The target is the ferredoxin-type protein NapF.

Target sequence: MVLSRRAFFTGQRNAVTGAIALPWWRHQAGCDGCGHCVTACETQIVQLRAGAFPQLDFQRGECTFCAACVDACPQPLFHPREQRPWQQRIRISHHCLSFQGVDCRSCQESCAQQAIVFRLTAHGIAQPETTPQHCTGCGACIAPCPVSATGLHHEPE

Starting nanobody, numbered sequentially along the chain: QVQLVESGGGLVQTGGSLRLSCAASGRTSSYYPTGWFRQAPGKEREFVSSIDWIFGLIFYANSVKGRFTISRDNAKNTVYLQMNSLKAEDTAVYYCAAGKNYNPGYKKESDYAYWGQGTQVTVSS

The predicted pose of the binder on its target:
């Protein structure tokens, strides 16, 4: 077998349920699976499975960008924390209840950066509009969505 | 714990300028988003500006856009509010505040956990 599981799955997931690496992650070899990043995470969203890089589960909470995972790692697997943590941005899929005529604002209410705003339409139900430049990719809006329409998308620089 | 000390307030005439400083001290204080609020006599405290240095996000209240500029000096762990074209309406006690966690974009008082003592700005005609 030529392709790794990681290479096979990267870049093809939409914003809703893709594997998300840690903030500042370099995506290079060298992780020994020690689990220090899992223990260090303040919001307990880091998961580590055998044979994979450490990943985030935003159903458990949000990333606060505290960099505890960076500080706990004994290997040079992270970019400096003074750099931007990632290029992750919010994307809202067409499964959003507001596009189906149901009033829902859970994602807006969860977003501290006001990257999600609801605008009234001609049909009377407000619908979400995103402001990607305000989005940090923290994932706070993911768990509150009842239909998993919110997710993260890698935006090219 | 984070300790915040404002300075740079004073008396200035309409159209003048002042630069406020907020020096932060304490462990891990350099990662908290910093906001400025102000309270005029008899009014509720209102948001003025905030800065996040990790993501580069800066926010201003509509009443100060174009006149005030927020900035940060990492070496001094200090946030500045440059206030130009001052108006009588800008008279208030100005407070700096640090967020509850490292997430940027906080605009409400309840989003902030650490507060300075305030510095008086008085703009006379």
């Amino acid at each position: 077998m030529v392709l790794s599981r990681r290479a096979f799955f990267t870049g093809q997931r939409n914003a809703v349920t893709g594997a998300i690496a840690l903030p500042w992650w370099r995506h290079q070899a060298g992780c020994d699976g020690c689990g220090h990043c899992v223990t260090a995470c303040e919001t307990q969203i880091v998961q580590l499975r055998a044979g994979a890089f450490p990943q985030l589960d935003f159903q458990r909470g949000e990333c606060t960008f505290c960099a505890a995972c960076v500080d706990a790692c004994p290997q040079p697997l992270f970019h400096p924390r003074e750099q931007r943590p990632w290029q992750q941005r919010i994307r809202i899929s067409h499964h959003c209840l507001s596009f189906q005529g149901v009033d829902c604002r859970s994602c807006q209410e969860s977003c501290a950066q006001q990257a999600i705003v609801f605008r009234l339409t001609a049909h009377g139900i407000a619908q979400p509009e995103t402001t990607p430049q305000h989005c940090t990719g923290c994932g706070a809006c993911i768990a509150p969505c009842p239909v998993s329409a919110t997710g993260l998308h890698h935006e090219p620089e | 714990q984070v300790q915040l000390v404002e300075s740079g307030g004073g008396l200035v005439q309409t159209g003048g300028s002042l630069r406020l400083s907020c020096a932060a001290s304490g462990r891990t204080s350099s990662y908290y988003p910093t906001g400025w609020f102000r309270q005029a006599p008899g009014k509720e405290r209102e948001f003025v500006s905030s800065i996040d240095w990790i993501f580069g996000l800066i926010f201003y209240a509509n009443s100060v856009k174009g006149r005030f500029t927020i900035s940060r000096d990492n070496a001094k762990n200090t946030v500045y509010l440059q206030m130009n074209s001052l108006k009588a309406e800008d008279t208030a006690v100005y407070y700096c505040a640090a967020g509850k966690n490292y997430n940027p974009g906080y605009k409400k008082e309840s989003d902030y956990a650490y507060w300075g003592q305030g510095t008086q700005v008085t703009v006379s005609s």

All structures and binding outcomes here are computed predictions, not measurements.

## Round 1: F55L

Binder F55, in CDR2, rests against target F65, R84, P85 and T136. For the F55L variant, predicted affinity declines. The model cannot place it reliably, but leucine may be too small to span these residues.

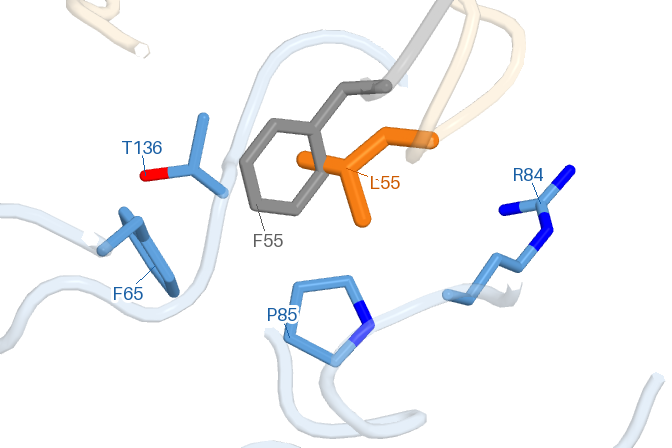
F55L beside target F65, R84, P85 and T136, with the old side chain gray, the new one orange and the target blue. Here and below, any dashes link polar atoms that lie close in one sampled model; only those that persist from model to model count as bonds in the text.

## Round 2: F55Y

F55Y adds a hydroxyl to the same ring. For this binder, the mutation is predicted to hinder binding. Its pose is uncertain; perhaps the site cannot accommodate a polar tip.

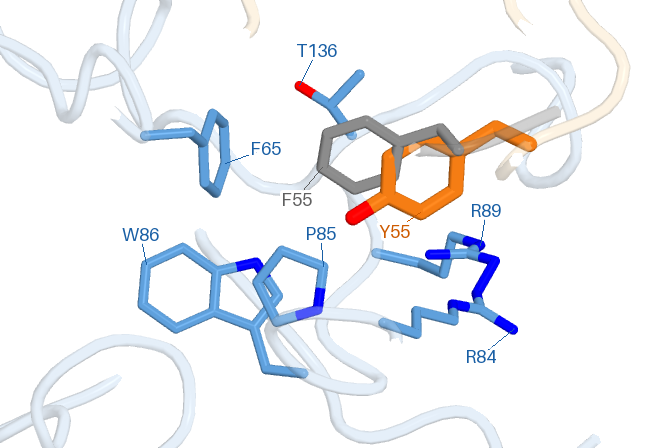
F55Y among target F65, R84, P85, W86, R89 and T136.

## Round 3: Y31F, F55N, G105H

Alongside F55, this round changes Y31 in CDR1 and G105 in CDR3, which graze target R81 and A112, respectively. The model says the combination weakens the interface. No dependable pose emerges, and losing the F55 ring is a plausible but unisolated cause.

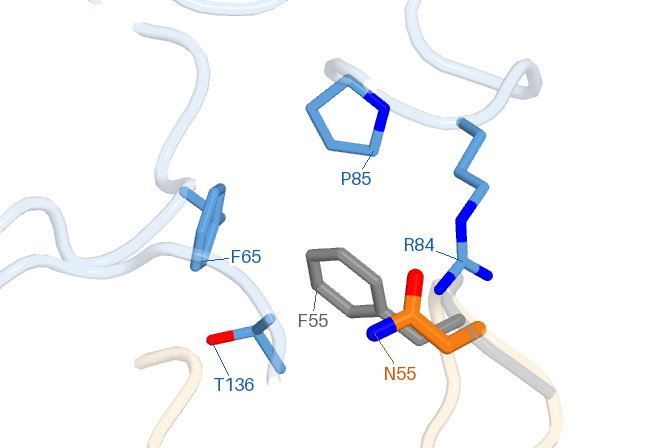
F55N overlaid on the earlier pose, near target F65, R84, P85 and T136.

## Round 4: F59S, P104N, G105M

Binder P104, in CDR3, contacts target Q113 and T136, and its backbone hydrogen-bonds to Q113. Binder F59 brushes target Q113, as G105 does A112. For this variant, computed affinity declines. New contacts are unresolved, though replacing proline may loosen the loop.

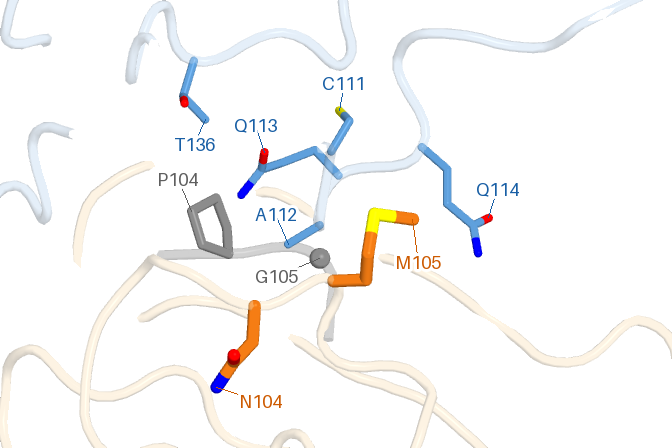
P104N and G105M overlaid on the earlier pose, near target A112, Q113 and T136.

## Round 5: F55E, L57F, K107E

Besides F55, these mutations replace L57, which lies against target Q113 and H134, and K107, which skims target Q114. Together they are expected to hinder binding. Placement is unreliable, but burying a charge at binder position 55 could be costly.

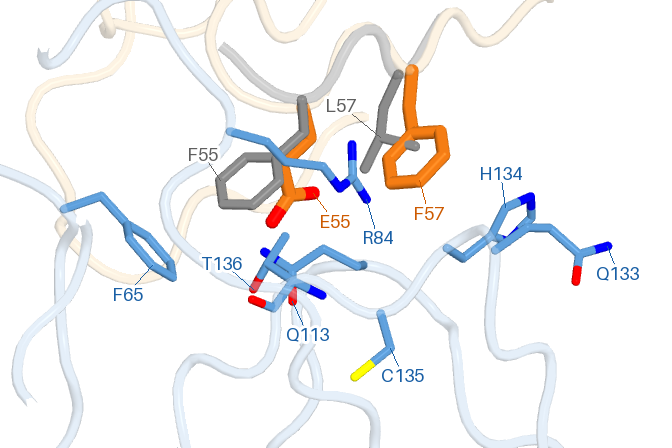
F55E and L57F overlaid on the earlier pose, near target F65, R84, Q113 and H134.

## Round 6: Y31R

Binder Y31 only just reaches target R81. The model says Y31R leaves interface strength about the same, although it finds no trustworthy pose. The position is probably peripheral. The starting nanobody remains the current lead.

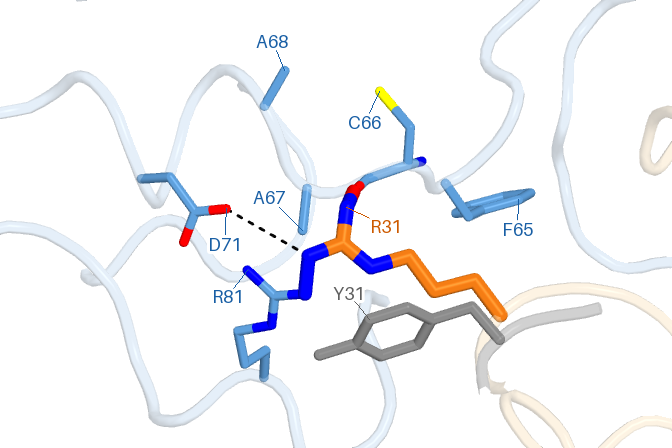
Y31R near target F65, C66, D71 and R81.

## Round 7: G56D

Binder G56, in CDR2, has no stable contact with the target. For the G56D variant, predicted affinity improves, making it the current lead. Aspartate makes no stable contact either. Binder I54 shifts from target P85 to E82, and binder Y106 leaves target A112. These changes do not clearly explain the gain, which may come from loop shape.

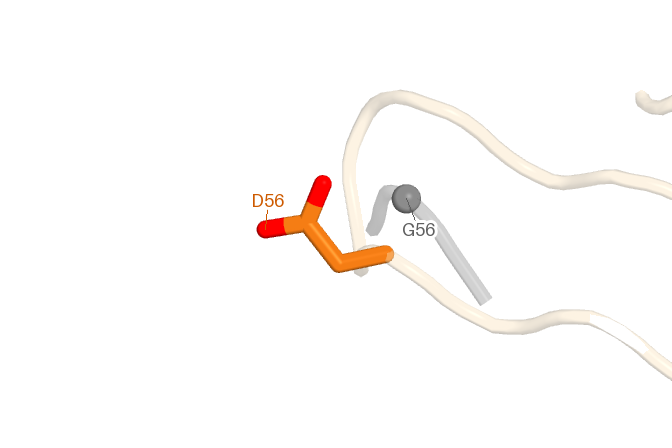
G56D, with no target residue near enough to draw.

## Round 8: N101V

Binder N101, in CDR3, sits against target C66. N101V is predicted to hinder binding severely. The pose is unsettled; branched valine may fit this stretch of loop poorly.

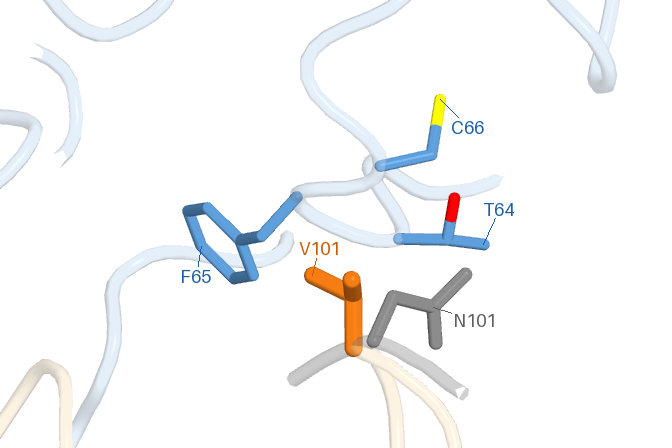
N101V beside target T64, F65 and C66.

## Round 9: I54N, F59H, N103Y

Binder I54 and F59 contact target E82 and Q113, respectively, while binder N103 grazes target E62 and T64. The model says these mutations greatly weaken the interface. Without a reliable pose, reduced hydrophobicity in CDR2 and added bulk in CDR3 both remain possible causes.

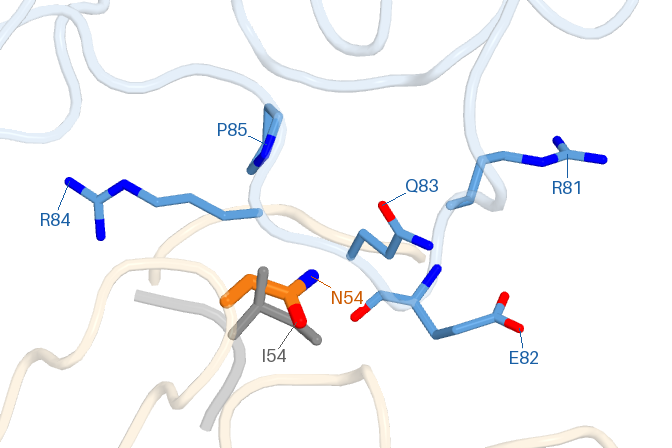
I54N beside target R81 through P85.

## Round 10: K107Y

Binder K107, in CDR3, lightly touches target Q114. For the K107Y variant, modelled affinity holds steady. Tyrosine lies against Q114 and hydrogen-bonds to it, perhaps only repaying the cost of displacing water. The mutation is not kept.

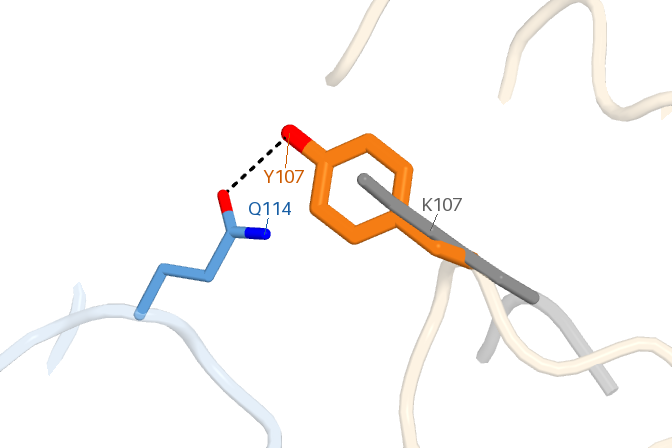
K107Y beside target Q114.

## Round 11: F55D, L57G, N101S

Binder F55 still meets target F65, R84, P85 and T136, while L57 touches target H134 and N101 touches target C66. Replacing all three is predicted to hinder binding sharply. The variant cannot be placed with confidence, but stripping hydrophobic surface from CDR2 probably contributes.

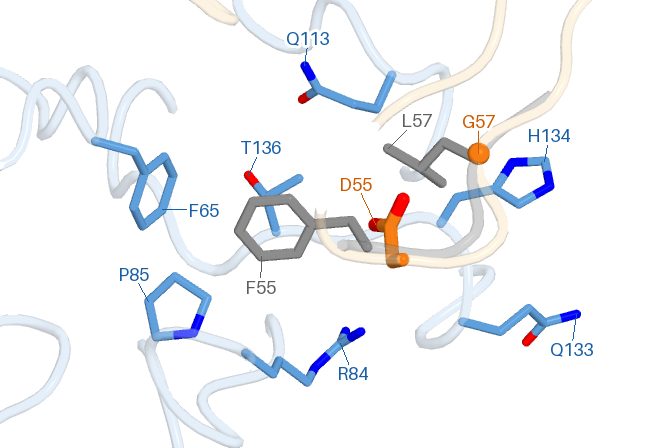
F55D and L57G overlaid on the earlier pose, near target F65, R84, P85 and H134.

## Round 12: D52N, Y102A, P104A

Binder D52, in CDR2, has no lasting target contact. In CDR3, Y102 leans on target F65 and P104 on target Q113. The model says this trio greatly strengthens the interface, and it becomes the current lead.

Binder N52 still lacks a stable contact, A102 keeps target F65, and A104 only brushes target Q113. The binder's N103 backbone gains a hydrogen bond to Q113, while its F59 loses contact there. Binder I54 returns to target P85, and W53 takes its place on target E82. Smaller side chains may let CDR3 settle closer, though no mutation is tested alone.

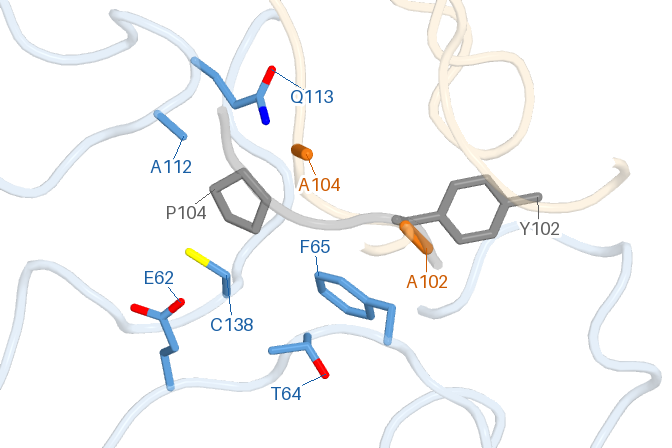
Y102A and P104A near target T64, F65, Q113 and C138.

## Round 13: F55H

Binder F55 retains its contacts and now has a backbone hydrogen bond to target R84. For the F55H variant, predicted affinity declines steeply. No clear pose results; histidine is probably too small and polar to substitute.

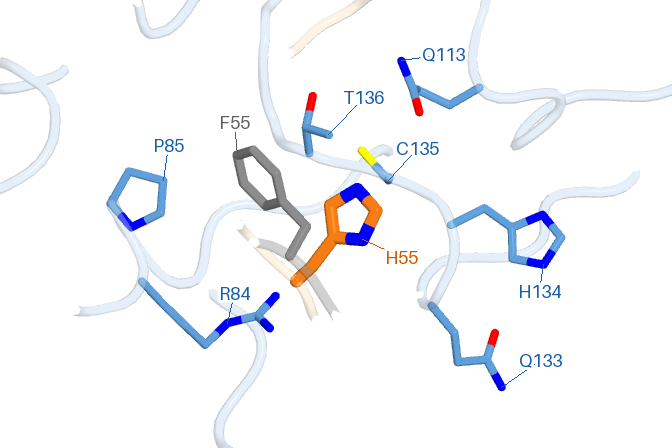
F55H near target R84, P85, H134 and T136.

## Round 14: A102Y, A104P, Y106G

Binder A102 contacts target F65, A104 skims target Q113, and Y106 rests on target Q114. Together the mutations hinder modelled binding.

Binder Y102 reaches target W24, F65, A67 and R81, with a backbone hydrogen bond to F65, and binder P104 meets target F65, Q113 and T136. However, G106 has no steady partner, and binder Y31, W53 and I54 lose contacts. Local gains may come at the expense of the wider fit.

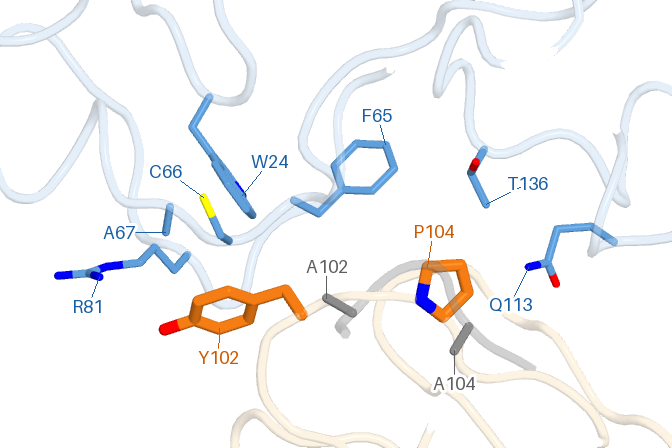
A102Y and A104P near target W24, F65, R81 and Q113.

## Round 15: D56W, N103M

Binder D56 grazes target R84. Binder N103 contacts target F65 and C138, and hydrogen-bonds to target T136 and, through its backbone, Q113. The model says the pair weakens the interface substantially. W56 finds no stable partner and M103 contacts only target T64, although the binder's A104 backbone picks up Q113. Losing asparagine's hydrogen bonds is a likely contributor.

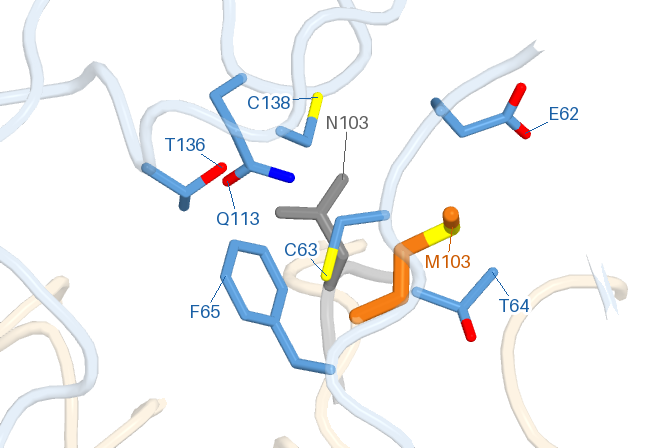
N103M among target T64, F65, Q113, T136 and C138.

## Round 16: N101A, G105M

Binder N101 now contacts target T64, and G105 brushes target A112 and Q113. For this variant, expected affinity declines. A101 meets target C66 and M105 meets target A112, but binder W53, I54 and F59 lose target E82, P85 and H134, respectively. Changes in CDR3 may be displacing CDR2.

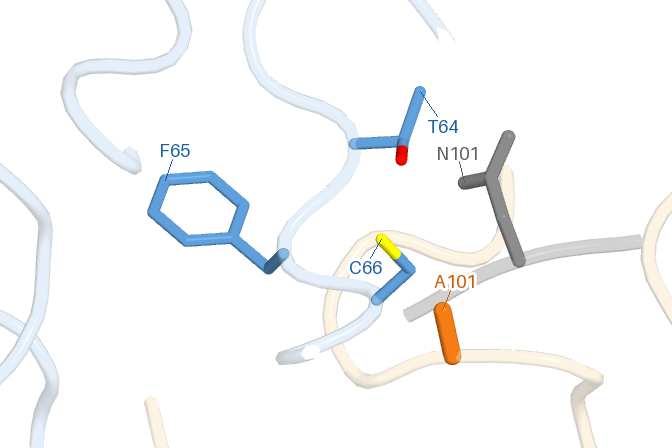
N101A beside target T64, F65 and C66.

## Round 17: D56G, A104P

Binder D56 and A104 lightly touch target R84 and Q113, respectively. Restoring both starting residues is predicted to help binding, and this variant becomes the current lead.

G56 still grazes target R84, while the P104 backbone hydrogen-bonds to target Q113. Binder N103 trades its backbone bond to Q113 for a side-chain one, binder F59 regains Q113, and binder Y106 pairs backbones with target A112. Binder W53 loses target E82, and N103 loses target C138. Proline may stiffen CDR3 in a useful shape, though its effect is not separated from that of D56G.

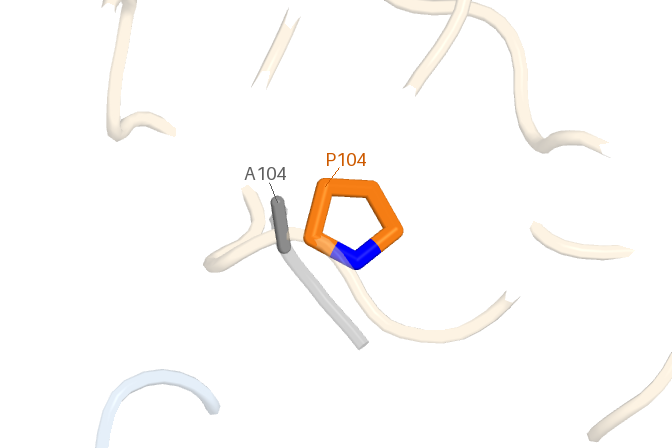
A104P, shown without target residues because none is close enough to draw.

## Round 18: N103R, Y106E

Binder N103 contacts target F65 and hydrogen-bonds to target Q113 and T136. Binder Y106 lies against Q113, with backbone bonds to it and target A112. The model says these mutations severely weaken the interface. R103 forms a salt bridge with target E62 and binder Y31 hydrogen-bonds to target R81, but E106 merely skims A112. Binder F59 also loses target Q113 and H134. The new bonds apparently cannot replace the network around Q113.

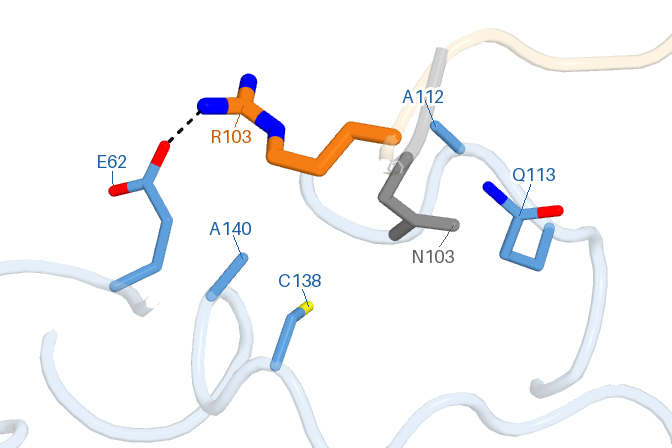
N103R near target E62, Q113 and C138, with the earlier binder overlaid on the new pose.

## What the predictions favor

The best design comes from round 17. It differs from the start only by D52N and Y102A, yet has far better predicted binding and a confidently modelled interface.

Final sequence: QVQLVESGGGLVQTGGSLRLSCAASGRTSSYYPTGWFRQAPGKEREFVSSINWIFGLIFYANSVKGRFTISRDNAKNTVYLQMNSLKAEDTAVYYCAAGKNANPGYKKESDYAYWGQGTQVTVSS

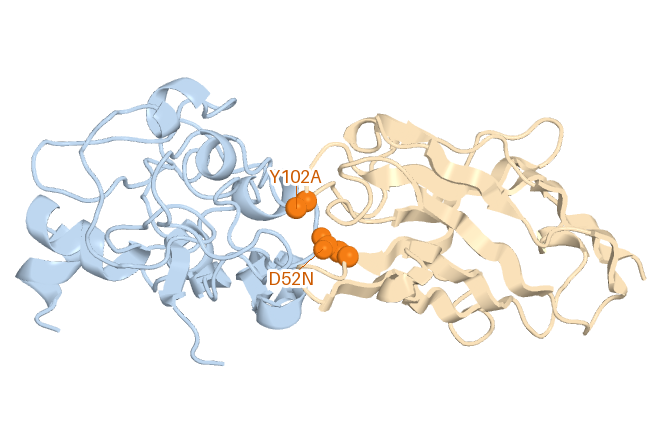
The final complex, with the target pale blue, the binder pale orange, and the D52N and Y102A side chains as orange spheres.

In CDR2, the predictions favor phenylalanine at position 55, against target F65, R84, P85 and T136. Leucine, tyrosine and histidine each fare worse, as do combinations placing polar or acidic residues there. Hydrophobic I54, L57 and F59 cover target P85, H134 and Q113, although none is tested alone.

In CDR3, they favor asparagine at 101 and a small alanine at 102, the latter introduced together with N52. Binder N103, P104 and Y106 then supply hydrogen bonds to target A112, Q113 and T136, many through the backbone, suggesting that loop shape matters as much as side-chain chemistry.

The predictions argue against valine at 101 and, from combined mutations only, against larger residues at 103 or 105 and removal of the ring at 106. Binder positions 31 and 107 look more tolerant, while the preference at 56 appears to depend on the surrounding sequence.